Lecture notes: a minibinder on a thioredoxin-like domain

The target is a thioredoxin-like fold domain-containing protein from Pseudomonadota; the sequence shown may be one domain of it.

Target sequence: MYAEKMNDKTMKLTLIGTGEPLLRLQKRLGCAATELGVTLQLDIEKDPGAVGLRYEQTPAVLAQGRCIVIGLPRTEEIVALLHALPETKAGAQE

The binder is a minibinder of 87 residues.

Starting binder sequence: NPNPSPRREEAIRRALINLRRMFHQLKRNGEATLENLRILLDELREFEEEAARRGFRSREIRELIREIREELREAIREAEKRERHSQ

Predicted complex (target, then binder):
Amino acid sequence: MYAEKMNDKTMKLTLIGTGEPLLRLQKRLGCAATELGVTLQLDIEKDPGAVGLRYEQTPAVLAQGRCIVIGLPRTEEIVALLHALPETKAGAQE
Amino acid sequence: NPNPSPRREEAIRRALINLRRMFHQLKRNGEATLENLRILLDELREFEEEAARRGFRSREIRELIREIREELREAIREAEKRERHSQ
């Protein structure tokens, strides 16, 4: 029997919105996370104004203060977006 | 003997926990309508099918799915009862 050690990858995401579109987005995020083998910690903010968004920009997902999803993309698009998220980098800009 | 991916199994377990938390949030906010509950029940079925396709056989995942399904079905029955009384 072979067992690989699990990576401790946890992505903290904030979901913005309410209603059926938010429920569908939450599910698609879970599916994408399962595909990537990452664990999501989700916060939900019902009020888009609290994060500088308009209602028409929901549902939305923020990662590290940056909006990475607006609307309801397909799960495979979410996989690509999550996979492309940069890891924390040392802050050297030069 | 190949094993299912532990990372993906942990990820789906977390997704189920997040679905359960969403259900409780709907209840707290007065948003546990028949429409919303039926959406969550359908999403639970989709997670169950995903787990089966990936070969996740953990008793923990099966029991979690069963528990959430029972909670959703009870909430649906209560929501249906409320509609009958709204005459």

All structures and outcomes here are computed, not measured: each mutation was judged by how a structure prediction model rated the interface of the resulting variant. Whether any of these designs really binds is unknown.

The site on the target is mostly helix and strand. Its greasy part includes Leu22, Leu23, Leu40, Leu42 and Ile44. Around this lie charged residues, among them Glu20, Lys27, Glu35 and Lys46, and two glycines, Gly30 and Gly37, where the surface has no side chain.

The starting binder met this site with its first two helices and the loop between them. On helix 1, Met22 and Leu26 packed against the target's Leu23, Asn18 lay on Leu42, Gln25 lay on Ile44, and Ala11 and Ala15 sat against Gly37 and Gly30. On helix 2, Asn36, Ile39 and Leu40 also reached Leu23, while Phe47 covered Lys27 and Gly30. Salt bridges joined the binder's Glu31 to Lys46, Glu46 to Lys27, and Arg54 to Glu35. Arg8 hydrogen-bonded to the target backbone at Thr34 and Glu35.

1. The first trial made the mutation Pro6 to Arg, near the start of helix 1. The calculation rated it about level with the starting design, which stayed the best design so far. Proline had only grazed the target's Met6, and the arginine found no lasting contact of its own. With so little at stake before or after, a neutral result is unsurprising.

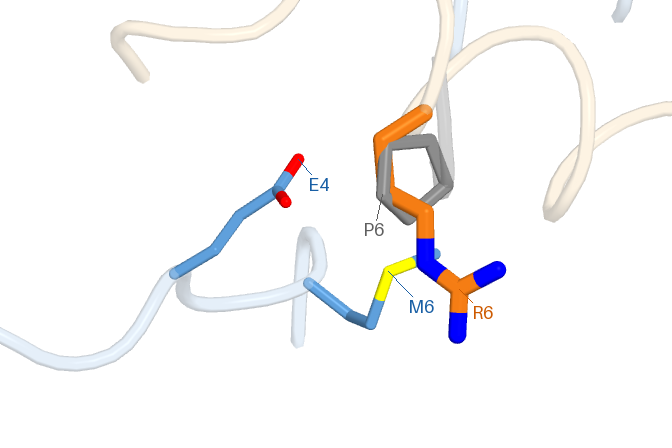
Pro6 to Arg on the binder, with the old side chain in gray, the new one in orange and the target's Glu4 and Met6 in blue. Throughout, dashed lines are the polar contacts of just the one model drawn; only those that persist from model to model count as bonds in the text.

2. The next mutation was Met22 to Phe, in the middle of helix 1. It was disfavored by the calculation, so Met22 was kept. The methionine had packed on the target's Leu23, Gln26 and Ile44. The model could not place the phenylalanine variant with confidence, so there are no new contacts to compare. Both side chains are greasy; the bulkier, more rigid aromatic ring may simply have fitted less well.

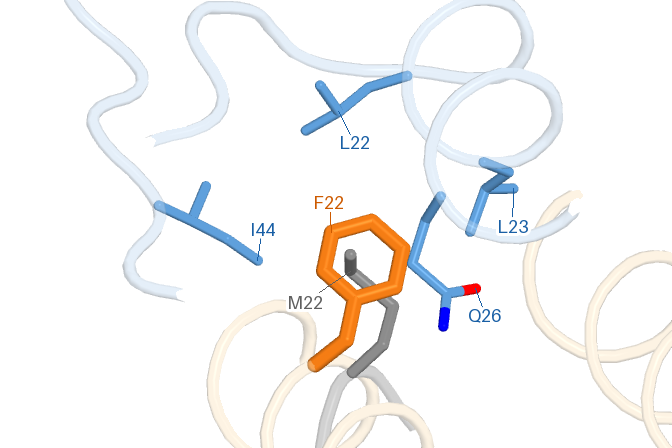
Met22 to Phe on the binder, beside the target's Leu22, Leu23, Gln26 and Ile44.

3. On helix 2, the mutation was Glu43 to Leu. The calculation disfavored it strongly, and the glutamate remained. Glu43 had lain against the target's Lys27, a positively charged residue. The leucine variant had no reliably predicted placement. A likely reason is that leucine gives up a charge suited to lysine and puts a greasy group in its place.

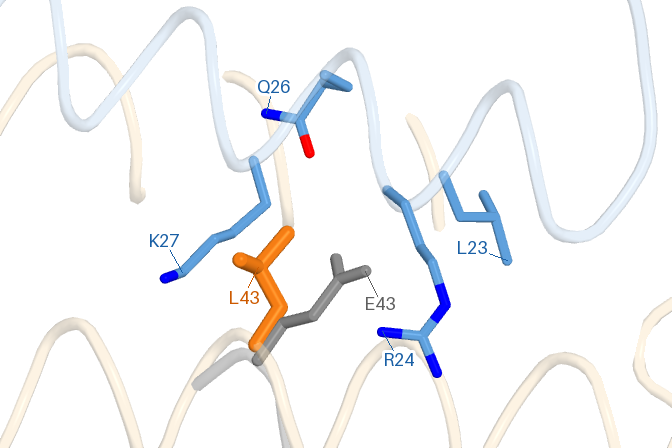
Glu43 to Leu, with the variant laid onto the earlier design's pose, near the target's Leu23, Arg24, Gln26 and Lys27.

4. Trial four returned to helix 1 with Arg7 to Ile. This too was strongly disfavored by the calculation, and Arg7 stayed. The arginine had packed along the target's Met6 and Gly37; with isoleucine, the model settled on no dependable arrangement. Isoleucine is shorter and uncharged, so it probably could not replace the arginine's long reach.

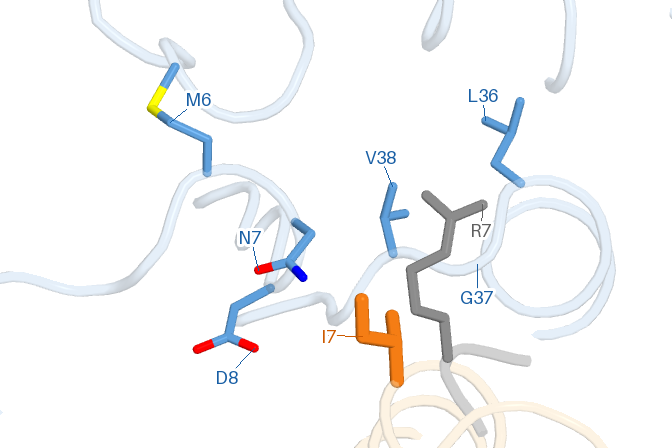
Arg7 to Ile on the binder, with the target's Met6, Asn7, Asp8, Leu36, Gly37 and Val38.

5. Position 43 was tried again, now as Glu43 to Tyr. By the calculation it was far worse than the best design so far, which was left unchanged. The starting contact was the same one, glutamate against the target's Lys27, and again the variant's pose was too uncertain to read. Tyrosine has a polar hydroxyl but is much larger than glutamate, so bulk may be a problem here.

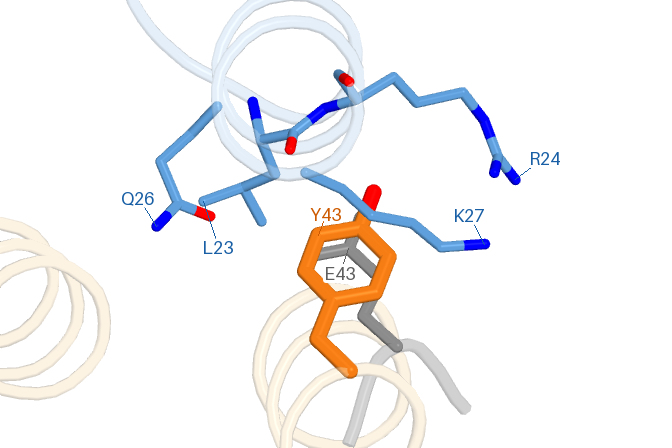
Glu43 to Tyr on the binder, near the target's Leu23, Arg24, Gln26 and Lys27.

6. In helix 1, the mutation was Leu19 to Glu. It was heavily disfavored by the calculation and was not carried forward. Leu19 had made only a light contact with the target's Gln26, and the glutamate variant could not be positioned with confidence. So faint a contact does not explain so large a predicted loss; the change from a greasy side chain to a charged one is the plainest suspect.

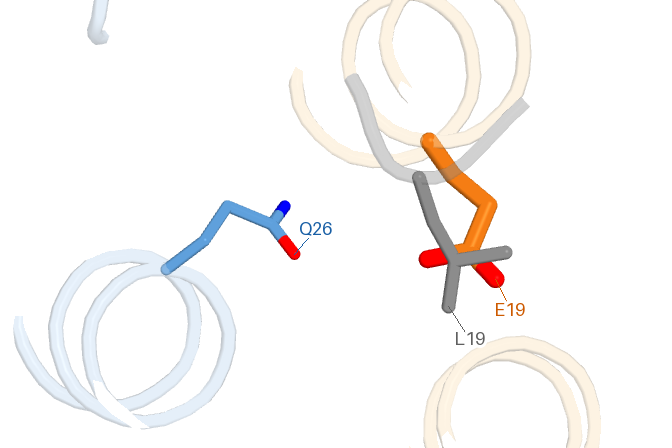
Leu19 to Glu on the binder, beside the target's Gln26.

7. The seventh trial enlarged a small residue on helix 1: Ala15 to Met. The calculation put it far below the best design so far, and the alanine stayed. Ala15 had rested against the target's Gly30, small against small. No trustworthy pose came back for methionine, whose longer side chain probably had too little room.

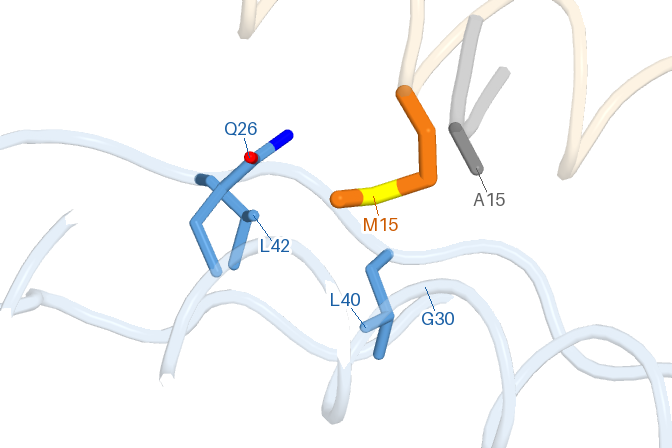
Ala15 to Met on the binder, with the target's Gln26, Gly30, Leu40 and Leu42.

8. Near the end of helix 1, the mutation was Gln25 to Met. It was favored by the calculation, and Met25 was carried forward into a new best design so far. Both the old and the new side chain packed on the target's Ile44. What changed was the character of the contact: greasy methionine is probably a better match for isoleucine than polar glutamine.

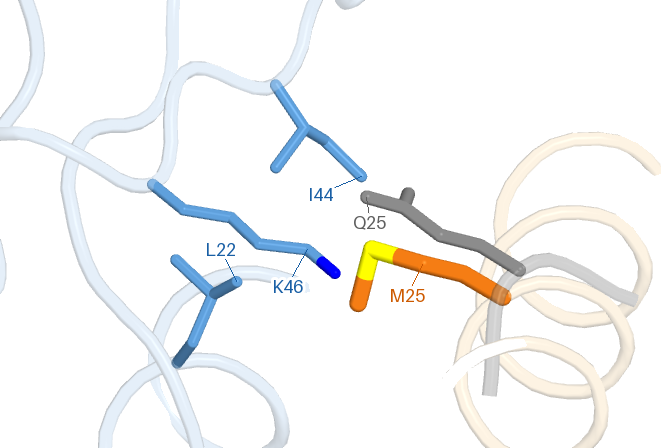
Gln25 to Met on the binder, beside the target's Leu22, Ile44 and Lys46.

9. With Met25 in place, position 43 came up once more, as Glu43 to Ala. The calculation disfavored it, though less severely than leucine or tyrosine, and Glu43 stayed. Alanine still touched the target's Lys27. Elsewhere, the binder's Ile39 gained a contact with Arg24 and its Glu50 one with Thr34, while Ala11 lost its contact with Gly37. Alanine is small but cannot offer lysine any polar partner, which may be its weakness.

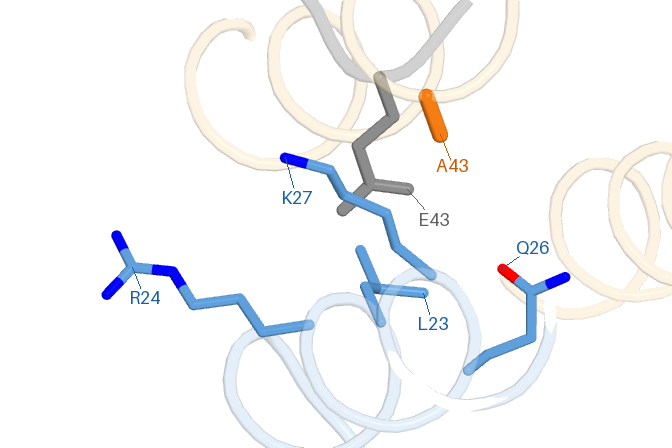
Glu43 to Ala on the binder, near the target's Leu23, Arg24, Gln26 and Lys27.

10. Also on helix 2, the mutation was Leu40 to His. It was strongly disfavored by the calculation, so Leu40 remained. The leucine had packed on the target's Leu23, a greasy pairing. The histidine variant gave no pose firm enough to interpret. Histidine is more polar, and so probably a poor companion for leucine.

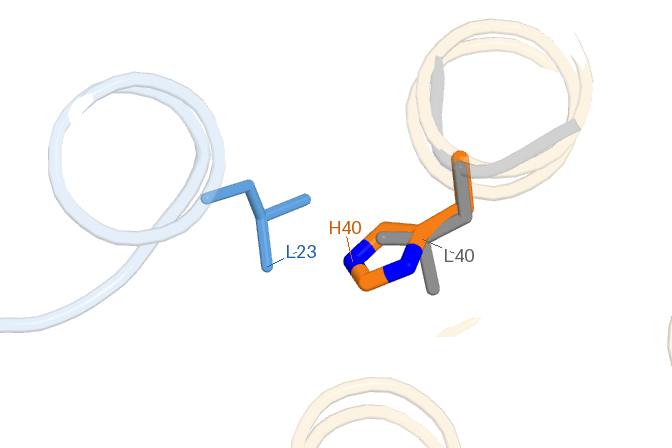
Leu40 to His, with the variant laid onto the earlier design's pose, beside the target's Leu23.

11. The same position was then tested with a closer relative, Leu40 to Ile. This was again disfavored by the calculation, though by less than histidine, and the leucine was retained. Isoleucine kept the contact with the target's Leu23 and is just as greasy and about the same size. The contacts therefore do not explain the predicted loss.

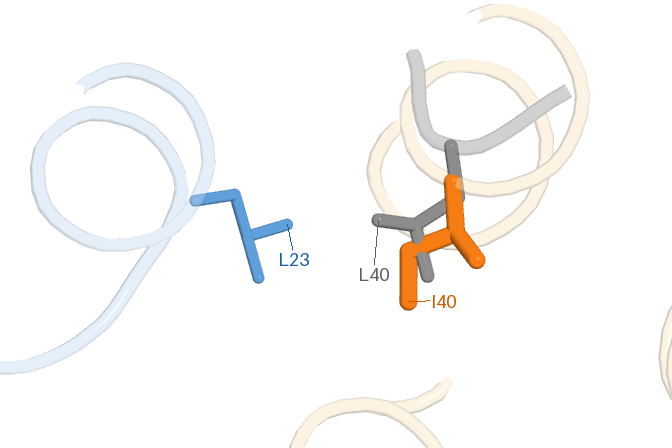
Leu40 to Ile on the binder, beside the target's Leu23.

12. On helix 1, the mutation was Leu26 to Gly. The calculation disfavored it by a wide margin, and Leu26 was kept. This leucine also packed on the target's Leu23. Glycine has no side chain to fill that space, and the model found no convincing placement for the variant. Losing the greasy contact is the likely cause.

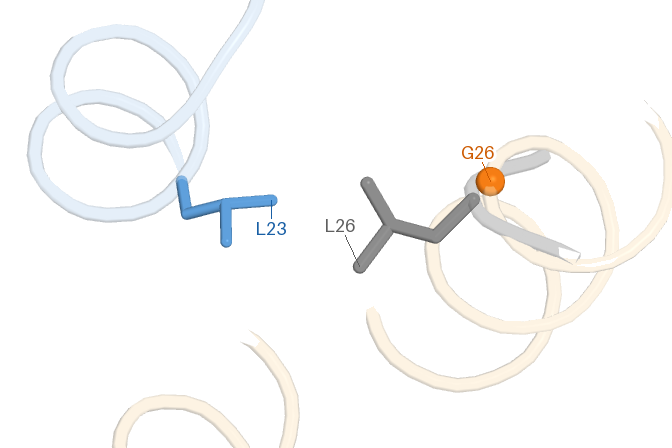
Leu26 to Gly, with the variant laid onto the earlier design's pose, beside the target's Leu23.

13. Position 43 received a further mutation, Glu43 to Ser. It was favored by the calculation, and Ser43 joined Met25 in the best design so far. Serine, like glutamate and alanine, packed on the target's Lys27. It is both small and polar, a combination that none of leucine, tyrosine or alanine has, and this may be what suits the spot. The binder's Glu46 was already paired with Lys27, so a second negative charge may matter little.

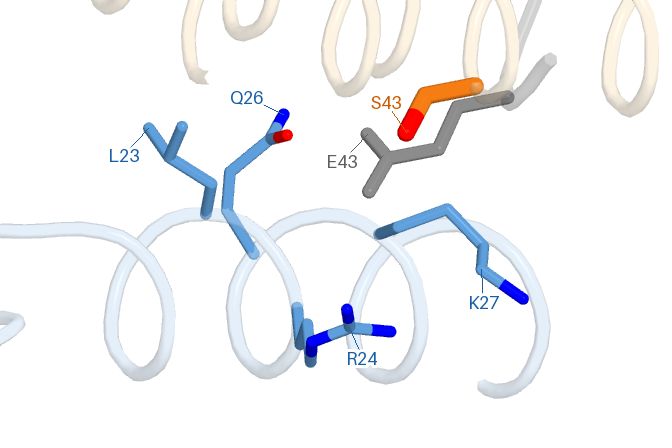
Glu43 to Ser on the binder, near the target's Leu23, Arg24, Gln26 and Lys27.

14. Further along helix 2, the mutation was Glu50 to Tyr. The calculation disfavored it strongly, and Glu50 stayed. Here the new side chain gained contact: tyrosine packed on the target's Thr34, which glutamate had only brushed. Elsewhere, the binder's Arg7 lost a hydrogen bond to the target backbone at Asn7. That loss may contribute, but it hardly accounts for the whole drop. An added contact is not always an improvement.

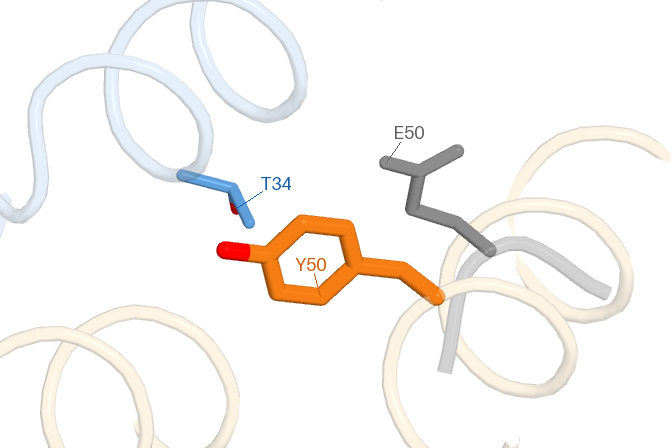
Glu50 to Tyr on the binder, beside the target's Thr34.

15. On helix 1, the mutation was Arg14 to Gln. It was favored by the calculation, and Gln14 was carried forward with Met25 and Ser43. The arginine had packed on the target's Thr39 and Leu40, whereas the shorter glutamine kept only Thr39. The contact list shrank while the prediction improved, so it does not explain the gain. Glutamine is uncharged but still polar, which may be enough beside threonine.

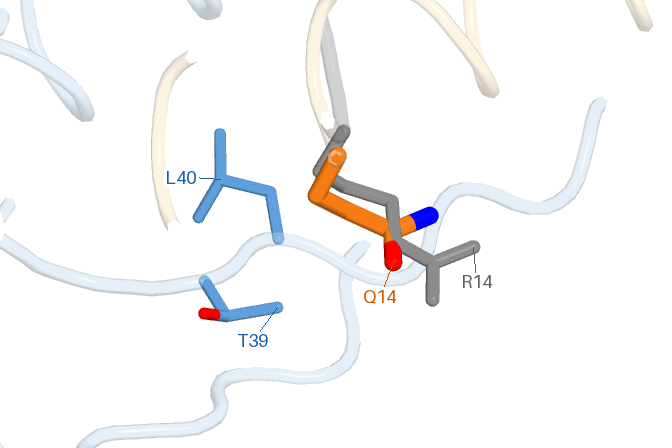
Arg14 to Gln on the binder, beside the target's Thr39 and Leu40.

16. One more mutation on helix 1 was Glu10 to Arg. The calculation favored it, and Arg10 was added to the best design so far. The glutamate had just touched the target's Thr39; the arginine touched Thr39 and also Asp8, both lightly. Replacing a negative charge with a positive one near an aspartate is a plausible source of the gain.

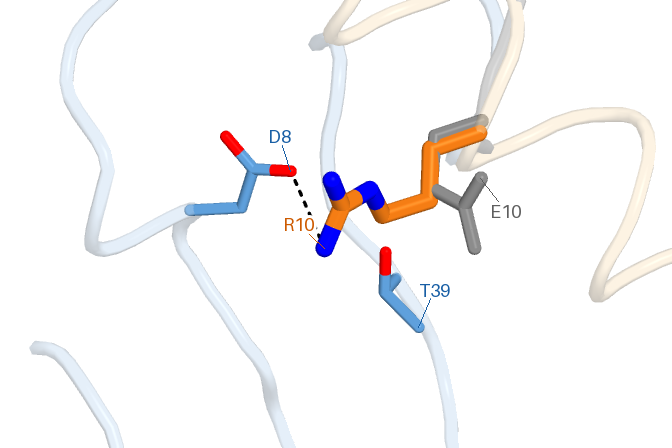
Glu10 to Arg on the binder, beside the target's Asp8 and Thr39.

This last variant is the overall best. It carries four mutations, Glu10 to Arg, Arg14 to Gln, Gln25 to Met and Glu43 to Ser, and the calculation rated it far above the starting design.

Final binder sequence: NPNPSPRRERAIRQALINLRRMFHMLKRNGEATLENLRILLDSLREFEEEAARRGFRSREIRELIREIREELREAIREAEKRERHSQ

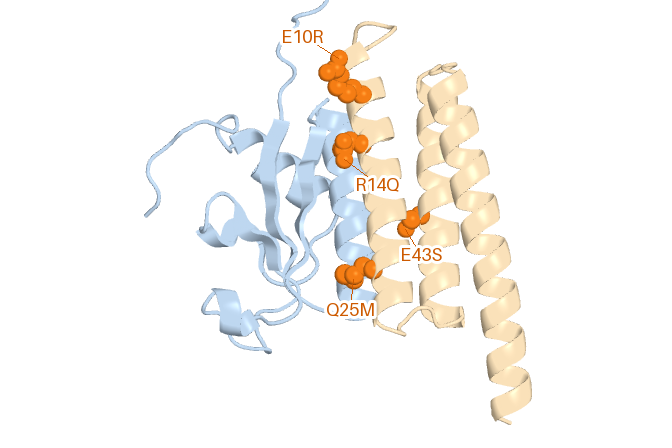
The whole final complex, with the target in pale blue, the binder in pale orange and the side chains that differ from the start as orange spheres.

What does this target want from a binder? The predictions favor a greasy core built around the target's Leu23 and Ile44. Met22, Met25 and Leu26 on helix 1 serve it, with Ile39 on helix 2. Leucine was also preferred at position 40, over both histidine and isoleucine, although the contacts do not say why isoleucine fell short. At position 15, against Gly30, the predictions favor small alanine over methionine.

Around the core, side chains need to suit their neighbors. Position 43, over Lys27, did best with small, polar serine; larger leucine and tyrosine did badly, and alanine was also disfavored. Arginine was favored at position 10, near Asp8, and at position 7, where isoleucine failed. Glutamine was preferred to arginine at position 14, so positive charge is not welcome everywhere on helix 1. The predicted salt bridges from Glu31 to Lys46, Glu46 to Lys27 and Arg54 to Glu35 persisted in the final model, but no trial tested them, so their worth is unproven.

The predictions advise against putting a charge at position 19, removing the side chain at position 26, or adding an aromatic ring at positions 22, 43 or 50. They also advise against judging a mutation by its contacts alone: tyrosine at position 50 gained one and fared far worse, while glutamine at position 14 lost one and fared better.